Student: An arginine stands on one strand of this site, near valine and isoleucine side chains. The target is a putative Se/S carrier protein-like domain-containing protein from Clostridiaceae, and the binder is a nanobody.

The target sequence: MEKKYIVTFKNTHDAIKAEERCKENSIKITVIPTPTYITLSCGISIRLENGAFEQFKGICENIDYKSIYQQESNEYHEIKL

The starting nanobody: DVQLVESGGGSVQAGGSLRLSCAASGKTFNILTMGWFRQAPGKEREGVAAGYTLLGTEYYADSVKGRFTVSLDNAENTVYLQMNSLKPEDTALYYCAAAEEYEYGTIEPSQFAYWGQGTQVTVSS

Computed backbone of the complex, before any changes:
């Protein structure tokens, strides 16, 4: 079962900083438009696969993100770390 | 529903310069990257350069670093490729491409959803 995780941000500045931190830590991310079902966030989000998400959790205290969603097919479920 | 139109190709002597342009039109709202690919006869299409709209950073293939510069004009939805110090091995059909998502550090054709028709660049000895 392959799950994807969507990390959202309050603004573009936070998204840019998050990408920089992930790159510094060799975490493979995909930059995407924020899914339309996710509101009240900036329009840019980061998608992570399972392995990258485990790495992200190790550094997420140093990243200013708004919310994290687990994506299964077309469904999004907010999760708390 | 995104159209890409390249221009600026042509013939030039080795050591010369050319500037390619690619204008995007249609539903460009979600385009996060634009870039350039090239294909020489008998070879596979290869990534040349890409610009990322969010970060303002750029990616270059090793073979063109220091000679080619990609730039984006977000107001015009246009990407440019400045090609300097051209070599005969740069001869190829150059394609503009665009994507609604990107993975930094890679430039593979499968990552791009929209493609132009290509513009020919020919560099003679």
């Amino acid at each position: 079962m392959e799950k994807k995780y969507i990390v959202t941000f309050k603004n573009t500045h936070d998204a840019i900083k998050a990408e920089e931190r992930c790159k510094e830590n060799s975490i493979k991310i995909t930059v995407i438009p924020t899914p339309t079902y996710i509101t009240l966030s900036c329009g840019i989000s980061i998608r992570l696969e399972n392995g990258a998400f485990e790495q992200f959790k190790g550094i997420c205290e140093n990243i200013d993100y708004k919310s994290i969603y687990q994506q299964e097919s077309n469904e999004y479920h907010e999760i708390k770390l | 529903d995104v159209q890409l139109v390249e221009s600026g190709g042509g013939s030039v002597q080795a050591g010369g310069s050319l500037r390619l342009s690619c204008a995007a039109s249609g539903k460009t709202f979600n385009i996060l990257t634009m870039g350039w690919f090239r294909q020489a006869p008998g070879k596979e299409r290869e990534g040349v350069a890409a610009g990322y709209t969010l970060l303002g950073t750029e990616y270059y293939a090793d073979s063109v670093k220091g000679r080619f510069t990609v730039s984006l004009d977000n107001a015009e939805n246009t990407v440019y490729l400045q090609m300097n110090s051209l070599k005969p091995e740069d001869t190829a059909l150059y394609y503009c491409a665009a994507a609604e998502e990107y993975e930094y550090g890679t430039i593979e054709p499968s990552q791009f959803a929209y493609w132009g028709q290509g513009t020919q660049v020919t560099v003679s000895s």

How should I read what follows?

Tutor: Every structure and binding effect here is computed rather than measured. Numbering is sequential along each chain, with no antibody scheme. That arginine is target Arg47, on the strands with Thr30, Val31, Ile32, Pro33 and Ile44. Ile16, Glu19 and Lys23 are helical, and Lys28 is in a loop.

Student: What does the first round do, with N30D in CDR1 and E103S and Y104L in CDR3?

Tutor: Predicted affinity decreases sharply. In the start, binder Asn30 rests on target Pro33, Glu103 forms a salt bridge with Lys28, and Tyr104 packs against and hydrogen-bonds to Lys23. The variant has no reliable pose, and no single edit can be blamed.

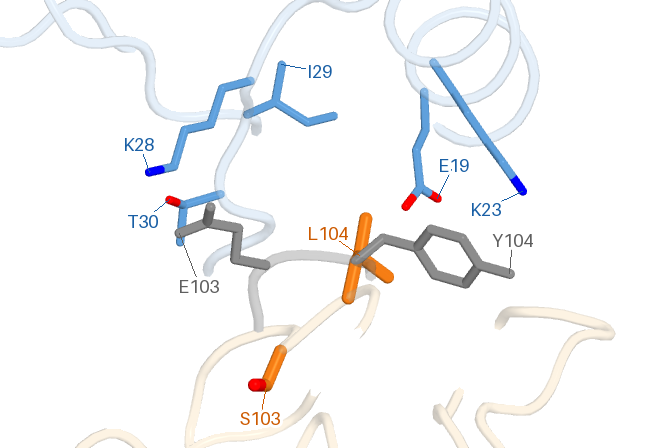
Y104L and E103S laid onto the earlier pose near target Lys23 and Lys28, with old side chains gray, new ones orange and target residues blue. Dashes in these pictures mark polar contacts in a single prediction; a bond that most other predictions lack is treated as absent in the text.

Student: And L54W in CDR2, with E103Y and Y104D?

Tutor: That is far inferior by the score, with no dependable pose. Both lysine partners change again, while a bulky indole replaces the leucine lying against target Ile44. Lost pairing or crowding could be responsible.

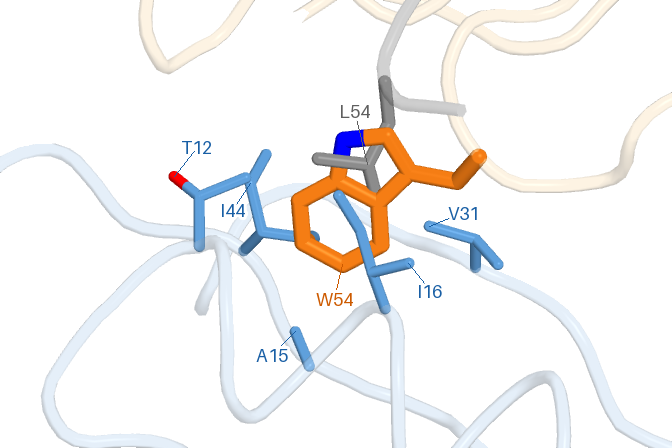
L54W near target Ile16, Val31 and Ile44.

Student: What about Y104D alone?

Tutor: It is predicted to bind more weakly than the start, and its placement is uncertain. Aspartate could in principle pair with target Lys23, but the tyrosine's reach and broad surface appear to matter more.

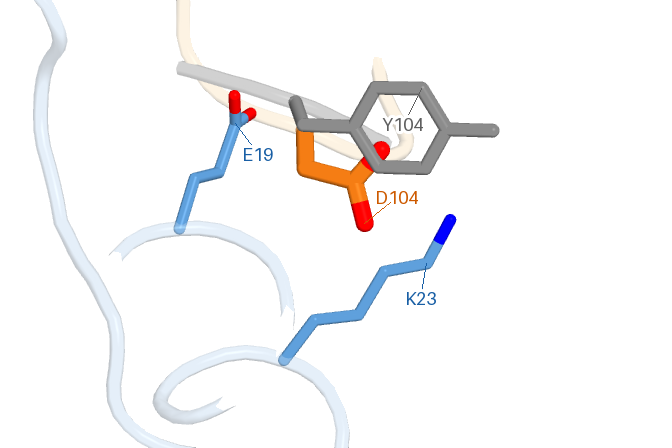
Y104D near target Glu19 and Lys23.

Student: How do E100V, E101S and Y102F fare in CDR3?

Tutor: Predicted binding is much worse, and no trustworthy pose emerges. Binder Glu100 only grazes target Ile32 and Pro33. Glu101, however, packs on Thr30 and Ile32 and forms a salt bridge with Arg47, while Tyr102 hydrogen-bonds to Glu19. Serine lacks that charge, and phenylalanine that hydroxyl.

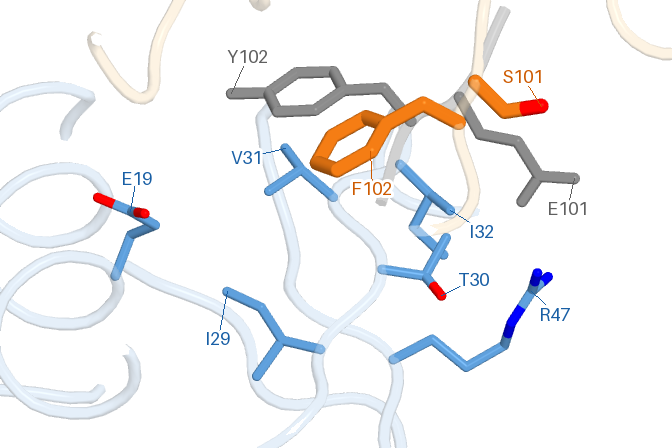
Y102F and E101S near target Glu19, Val31 and Arg47.

Student: What happens with L54F and L55N in CDR2, plus Q111R in CDR3?

Tutor: Predicted affinity increases, making this the running best. Where binder Leu54 meets target Ile44, Phe54 also reaches Ala15, Ile16, Glu19 and Val31. Asn55 gives up leucine's packing on Ile16 and just brushes Glu19. Arg111 brings a like charge near Lys28, where glutamine has no steady contact. Elsewhere, binder Leu32 leaves Ile44 and Glu101 leaves Ile32. The ring's wider coverage may help, but no edit is isolated.

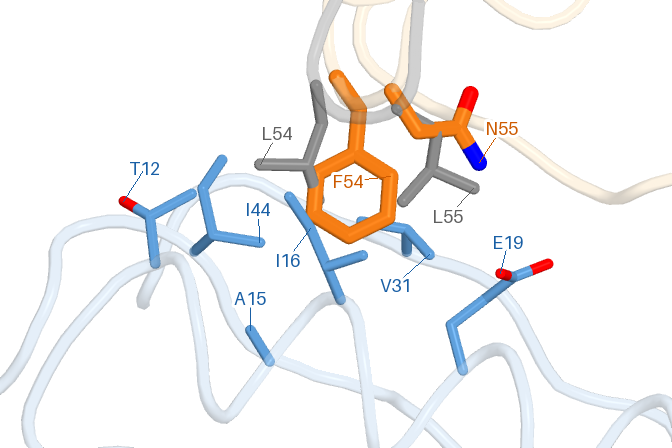
L54F and L55N near target Ile16, Glu19 and Ile44.

Student: From there, what of L32R in CDR1, with F54W and Y104W?

Tutor: The variant is predicted to bind far more weakly and lacks a convincing pose. Binder Leu32 lies on target Val31, Ile32 and Pro33, a nonpolar surface probably unsuited to arginine. The tryptophans also add bulk to the contacts with Ile44 and Lys23.

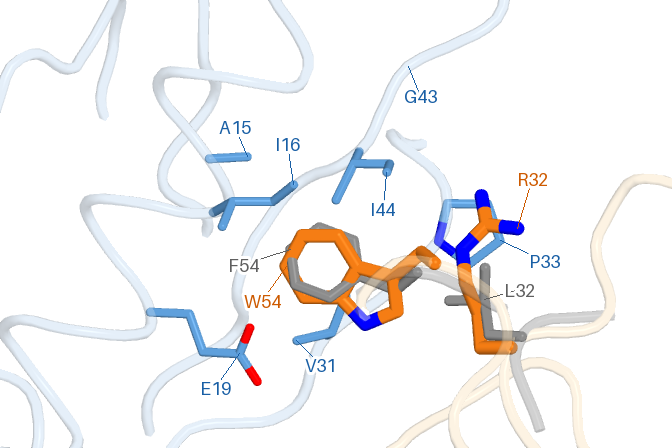
F54W and L32R near target Ile16, Val31, Pro33 and Ile44.

Student: And L32W, F54K and E101D?

Tutor: Predicted affinity falls steeply, with the pose unresolved. Binder position 32 grows, a charge replaces the ring on the largely hydrophobic Ile16 and Ile44 patch, and the acid facing target Arg47 shortens. Any of these might hurt.

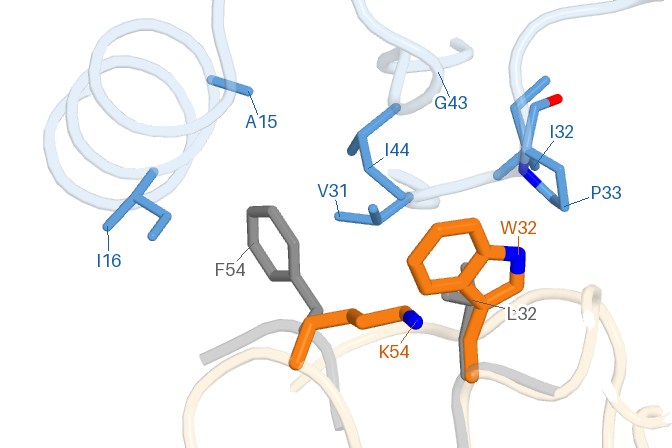
L32W and F54K laid onto the earlier pose near target Ile16, Pro33 and Ile44.

Student: What does Y102M do by itself?

Tutor: It is superior by the score and becomes the running best. Methionine loses tyrosine's hydrogen bond and packing with target Glu19, but keeps the packing and backbone-to-backbone hydrogen bond with Val31. Binder Asn55 now hydrogen-bonds to Glu19 and Glu101 regains Ile32, though Glu103 loses a hydrogen bond to Thr30. The hydroxyl seems dispensable here, perhaps because Asn55 takes over.

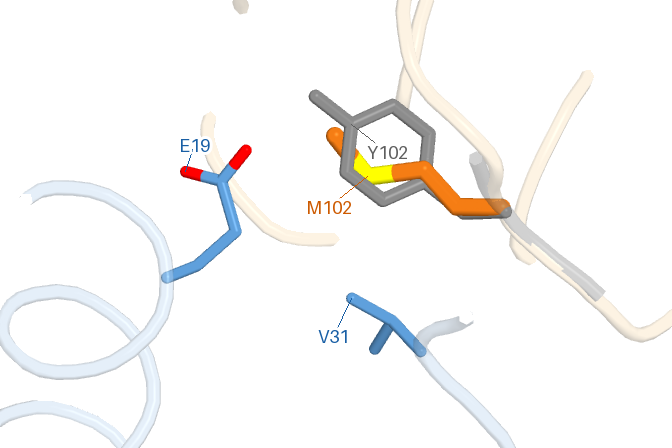
Y102M near target Glu19 and Val31.

Student: And L32W on that design?

Tutor: It is predicted to bind much worse. Binder Leu32 here nestles among target Val31, Ile32, Pro33 and Ile44, whereas the tryptophan variant cannot be placed reliably. Both are hydrophobic, so size or shape is the likely problem.

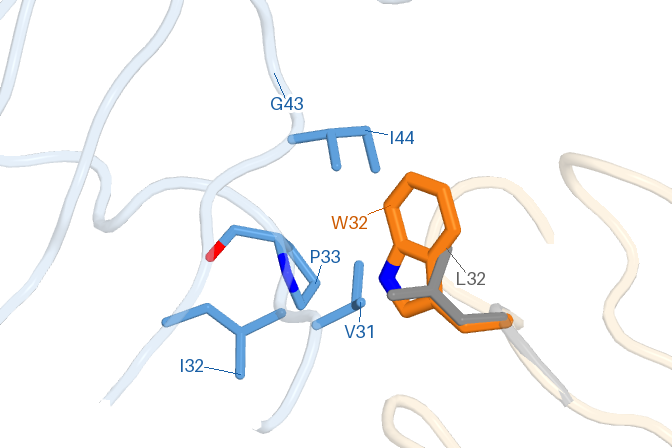
L32W laid onto the earlier pose near target Val31, Ile32, Pro33 and Ile44.

Student: How about N55D, E101V and Y104S?

Tutor: There is a large decrease in predicted affinity, and no credible pose. Binder Asn55 touches target Ile16 and bonds to Glu19, which aspartate might repel. Valine cannot form a salt bridge with Arg47, and serine offers Lys23 little surface.

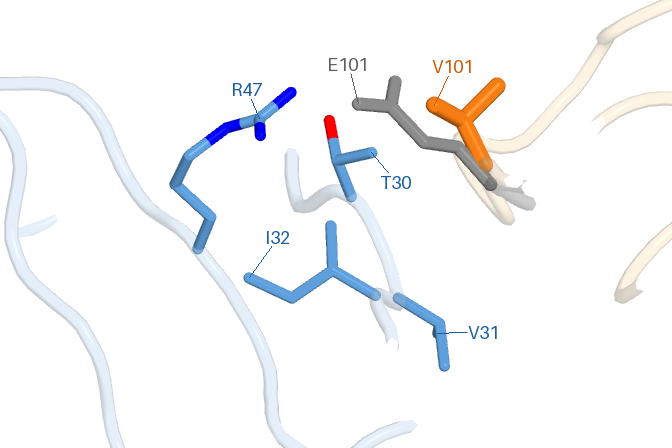
E101V laid onto the earlier pose near target Thr30, Ile32 and Arg47.

Student: What if E101S is the only edit?

Tutor: It is far inferior by the score. Serine merely skims target Thr30, Val31 and Ile32, and the Arg47 salt bridge disappears. Binder Glu103 gains hydrogen bonding and packing with Thr30, and Tyr104 bonds to Glu19 as Asn55 lets go. These gains apparently cannot replace glutamate's charge and reach.

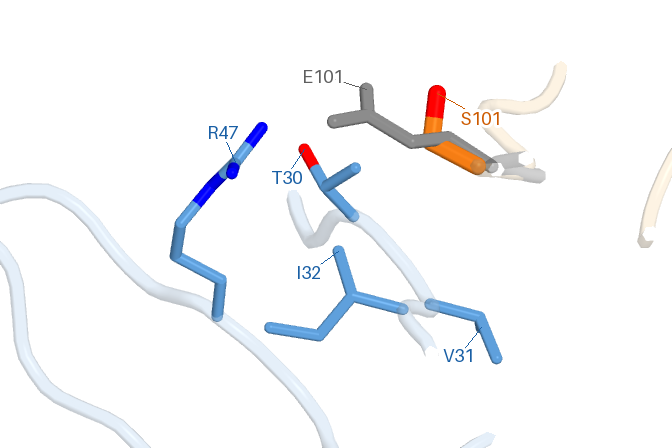
E101S near target Thr30, Ile32 and Arg47.

Student: And Y104P?

Tutor: Predicted affinity decreases. Proline gives up the packing on target Lys23 and only grazes Glu19 and Ile29. Binder Phe29 picks up Cys42, but Asn55 loses its bond to Glu19. As with aspartate, a short side chain seems unable to cover the lysine.

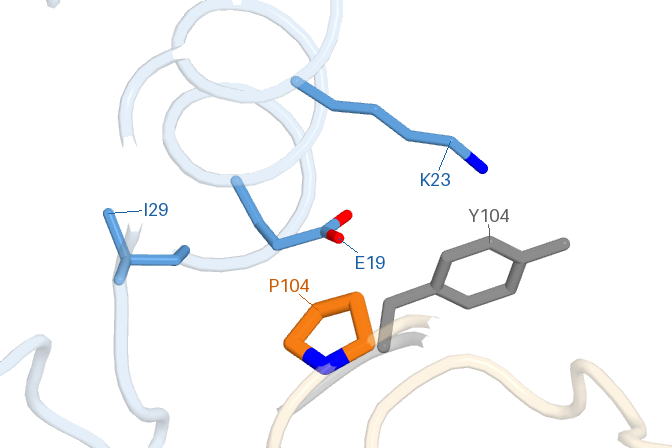
Y104P near target Glu19, Lys23 and Ile29.

Student: What comes of L32M, M102L and Y104G?

Tutor: This round gives much weaker predicted binding and an uncertain pose. The first two edits stay hydrophobic but reshape the side chains against target Val31. Glycine removes the ring on Lys23 and may loosen CDR3. Their effects cannot be separated.

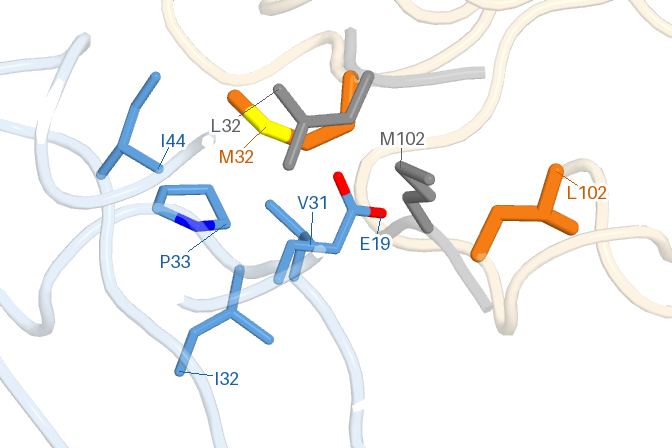
L32M and M102L near target Val31, Pro33 and Ile44.

Student: And N30R, L32V and F54E?

Tutor: Predicted binding is far worse, again without a firm pose. Arginine replaces the asparagine on target Pro33, valine may fall short of leucine's contacts, and glutamate brings a negative charge to a greasy patch bordered by Glu19.

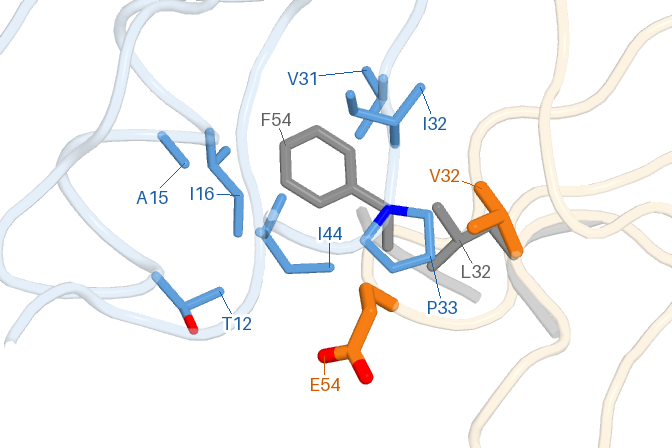
F54E and L32V laid onto the earlier pose near target Ile16, Val31 and Ile44.

Student: What does E101R do?

Tutor: Predicted affinity drops greatly, and the binder has no settled placement. The salt bridge partner of target Arg47 becomes a like charge. Together with the serine result, this suggests the position needs its acid.

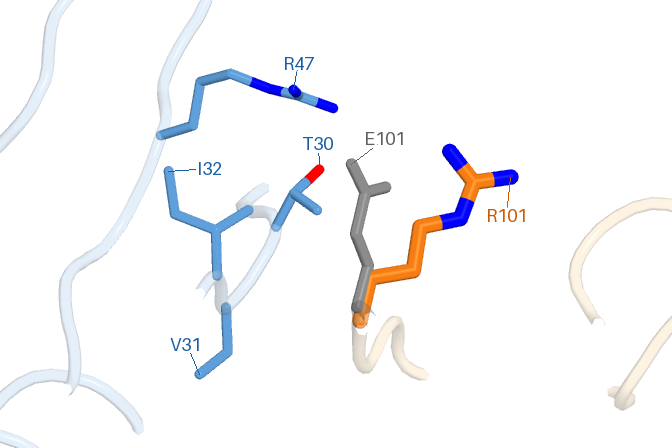
E101R near target Thr30, Ile32 and Arg47.

Student: How do L32M, E101D and M102F turn out?

Tutor: They are much inferior by the score, with no reliable pose. Aspartate keeps the charge but may not reach target Arg47, and both other edits alter side chains packed on Val31. Aspartate's own cost remains unknown.

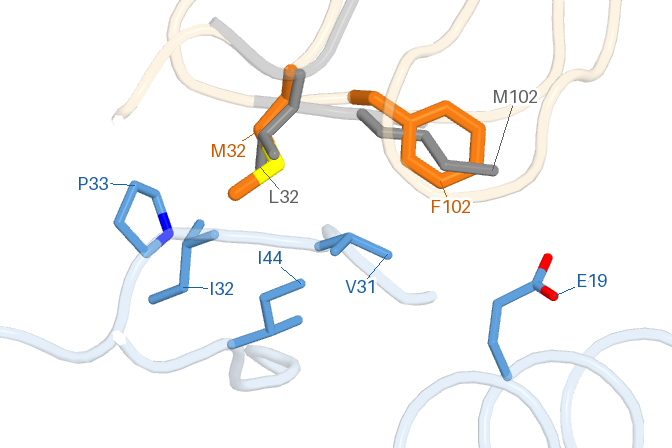
L32M and M102F near target Val31, Ile32 and Pro33.

Student: And F54L, M102Y and, in CDR3, I107L?

Tutor: This is predicted to bind more tightly and becomes the running best. Binder Leu54 keeps target Ile16 and Ile44 but drops the ring's other contacts. Tyr102 retains both Val31 interactions and adds packing on Glu19. Glu103 regains its bond to Thr30, while Asn55 loses its bond to Glu19. Neither residue at 107 contacts the target steadily. The contacts do not explain this gain, which comes while reversing two edits from earlier improvements.

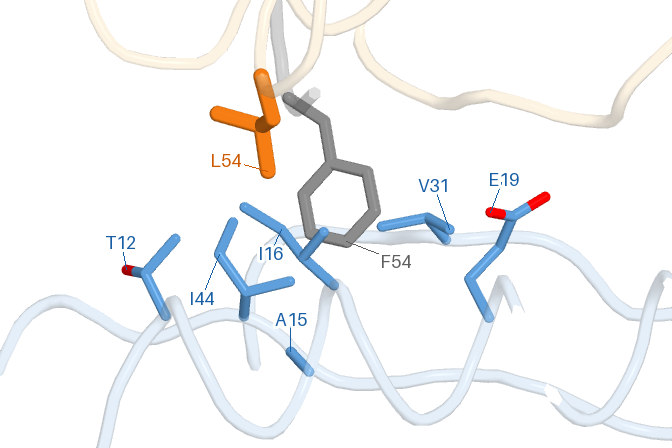
F54L near target Ile16, Val31 and Ile44.

Student: Which design is best overall?

Tutor: That one. It is predicted to bind far better than the start, with a confidently modelled interface. Only L55N, I107L and Q111R distinguish it. None is tested alone, and Arg111 now sits near the like charge of target Arg47, so the source of the gain is unclear.

Its sequence: DVQLVESGGGSVQAGGSLRLSCAASGKTFNILTMGWFRQAPGKEREGVAAGYTLNGTEYYADSVKGRFTVSLDNAENTVYLQMNSLKPEDTALYYCAAAEEYEYGTLEPSRFAYWGQGTQVTVSS

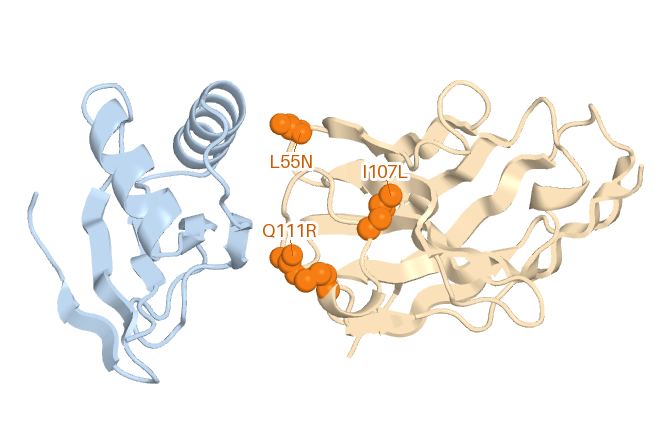
The whole final complex, with the target pale blue, the binder pale orange and side chains differing from the start as orange spheres.

Student: So what does this target want from a binder?

Tutor: The predictions favor glutamate at binder position 101 to pair with target Arg47, leucine at 32 on the Val31 to Pro33 stretch, and tyrosine at 104 across Lys23. Position 102 takes tyrosine or methionine, each packing on Val31 and keeping the backbone hydrogen bond. Position 54 takes leucine or phenylalanine against Ile16 and Ile44, with the better choice at both positions apparently depending on context. Around this core, binder Phe29 meets Cys42, Asn30 meets Pro33, Tyr52 meets Val31, and Glu103 meets Lys28 and Thr30.

Single edits argue against serine or arginine at 101, tryptophan at 32, and aspartate or proline at 104. Charges at 32 or 54 and tryptophan at 54 also look unfavorable in the predictions, though that evidence comes only from combined edits.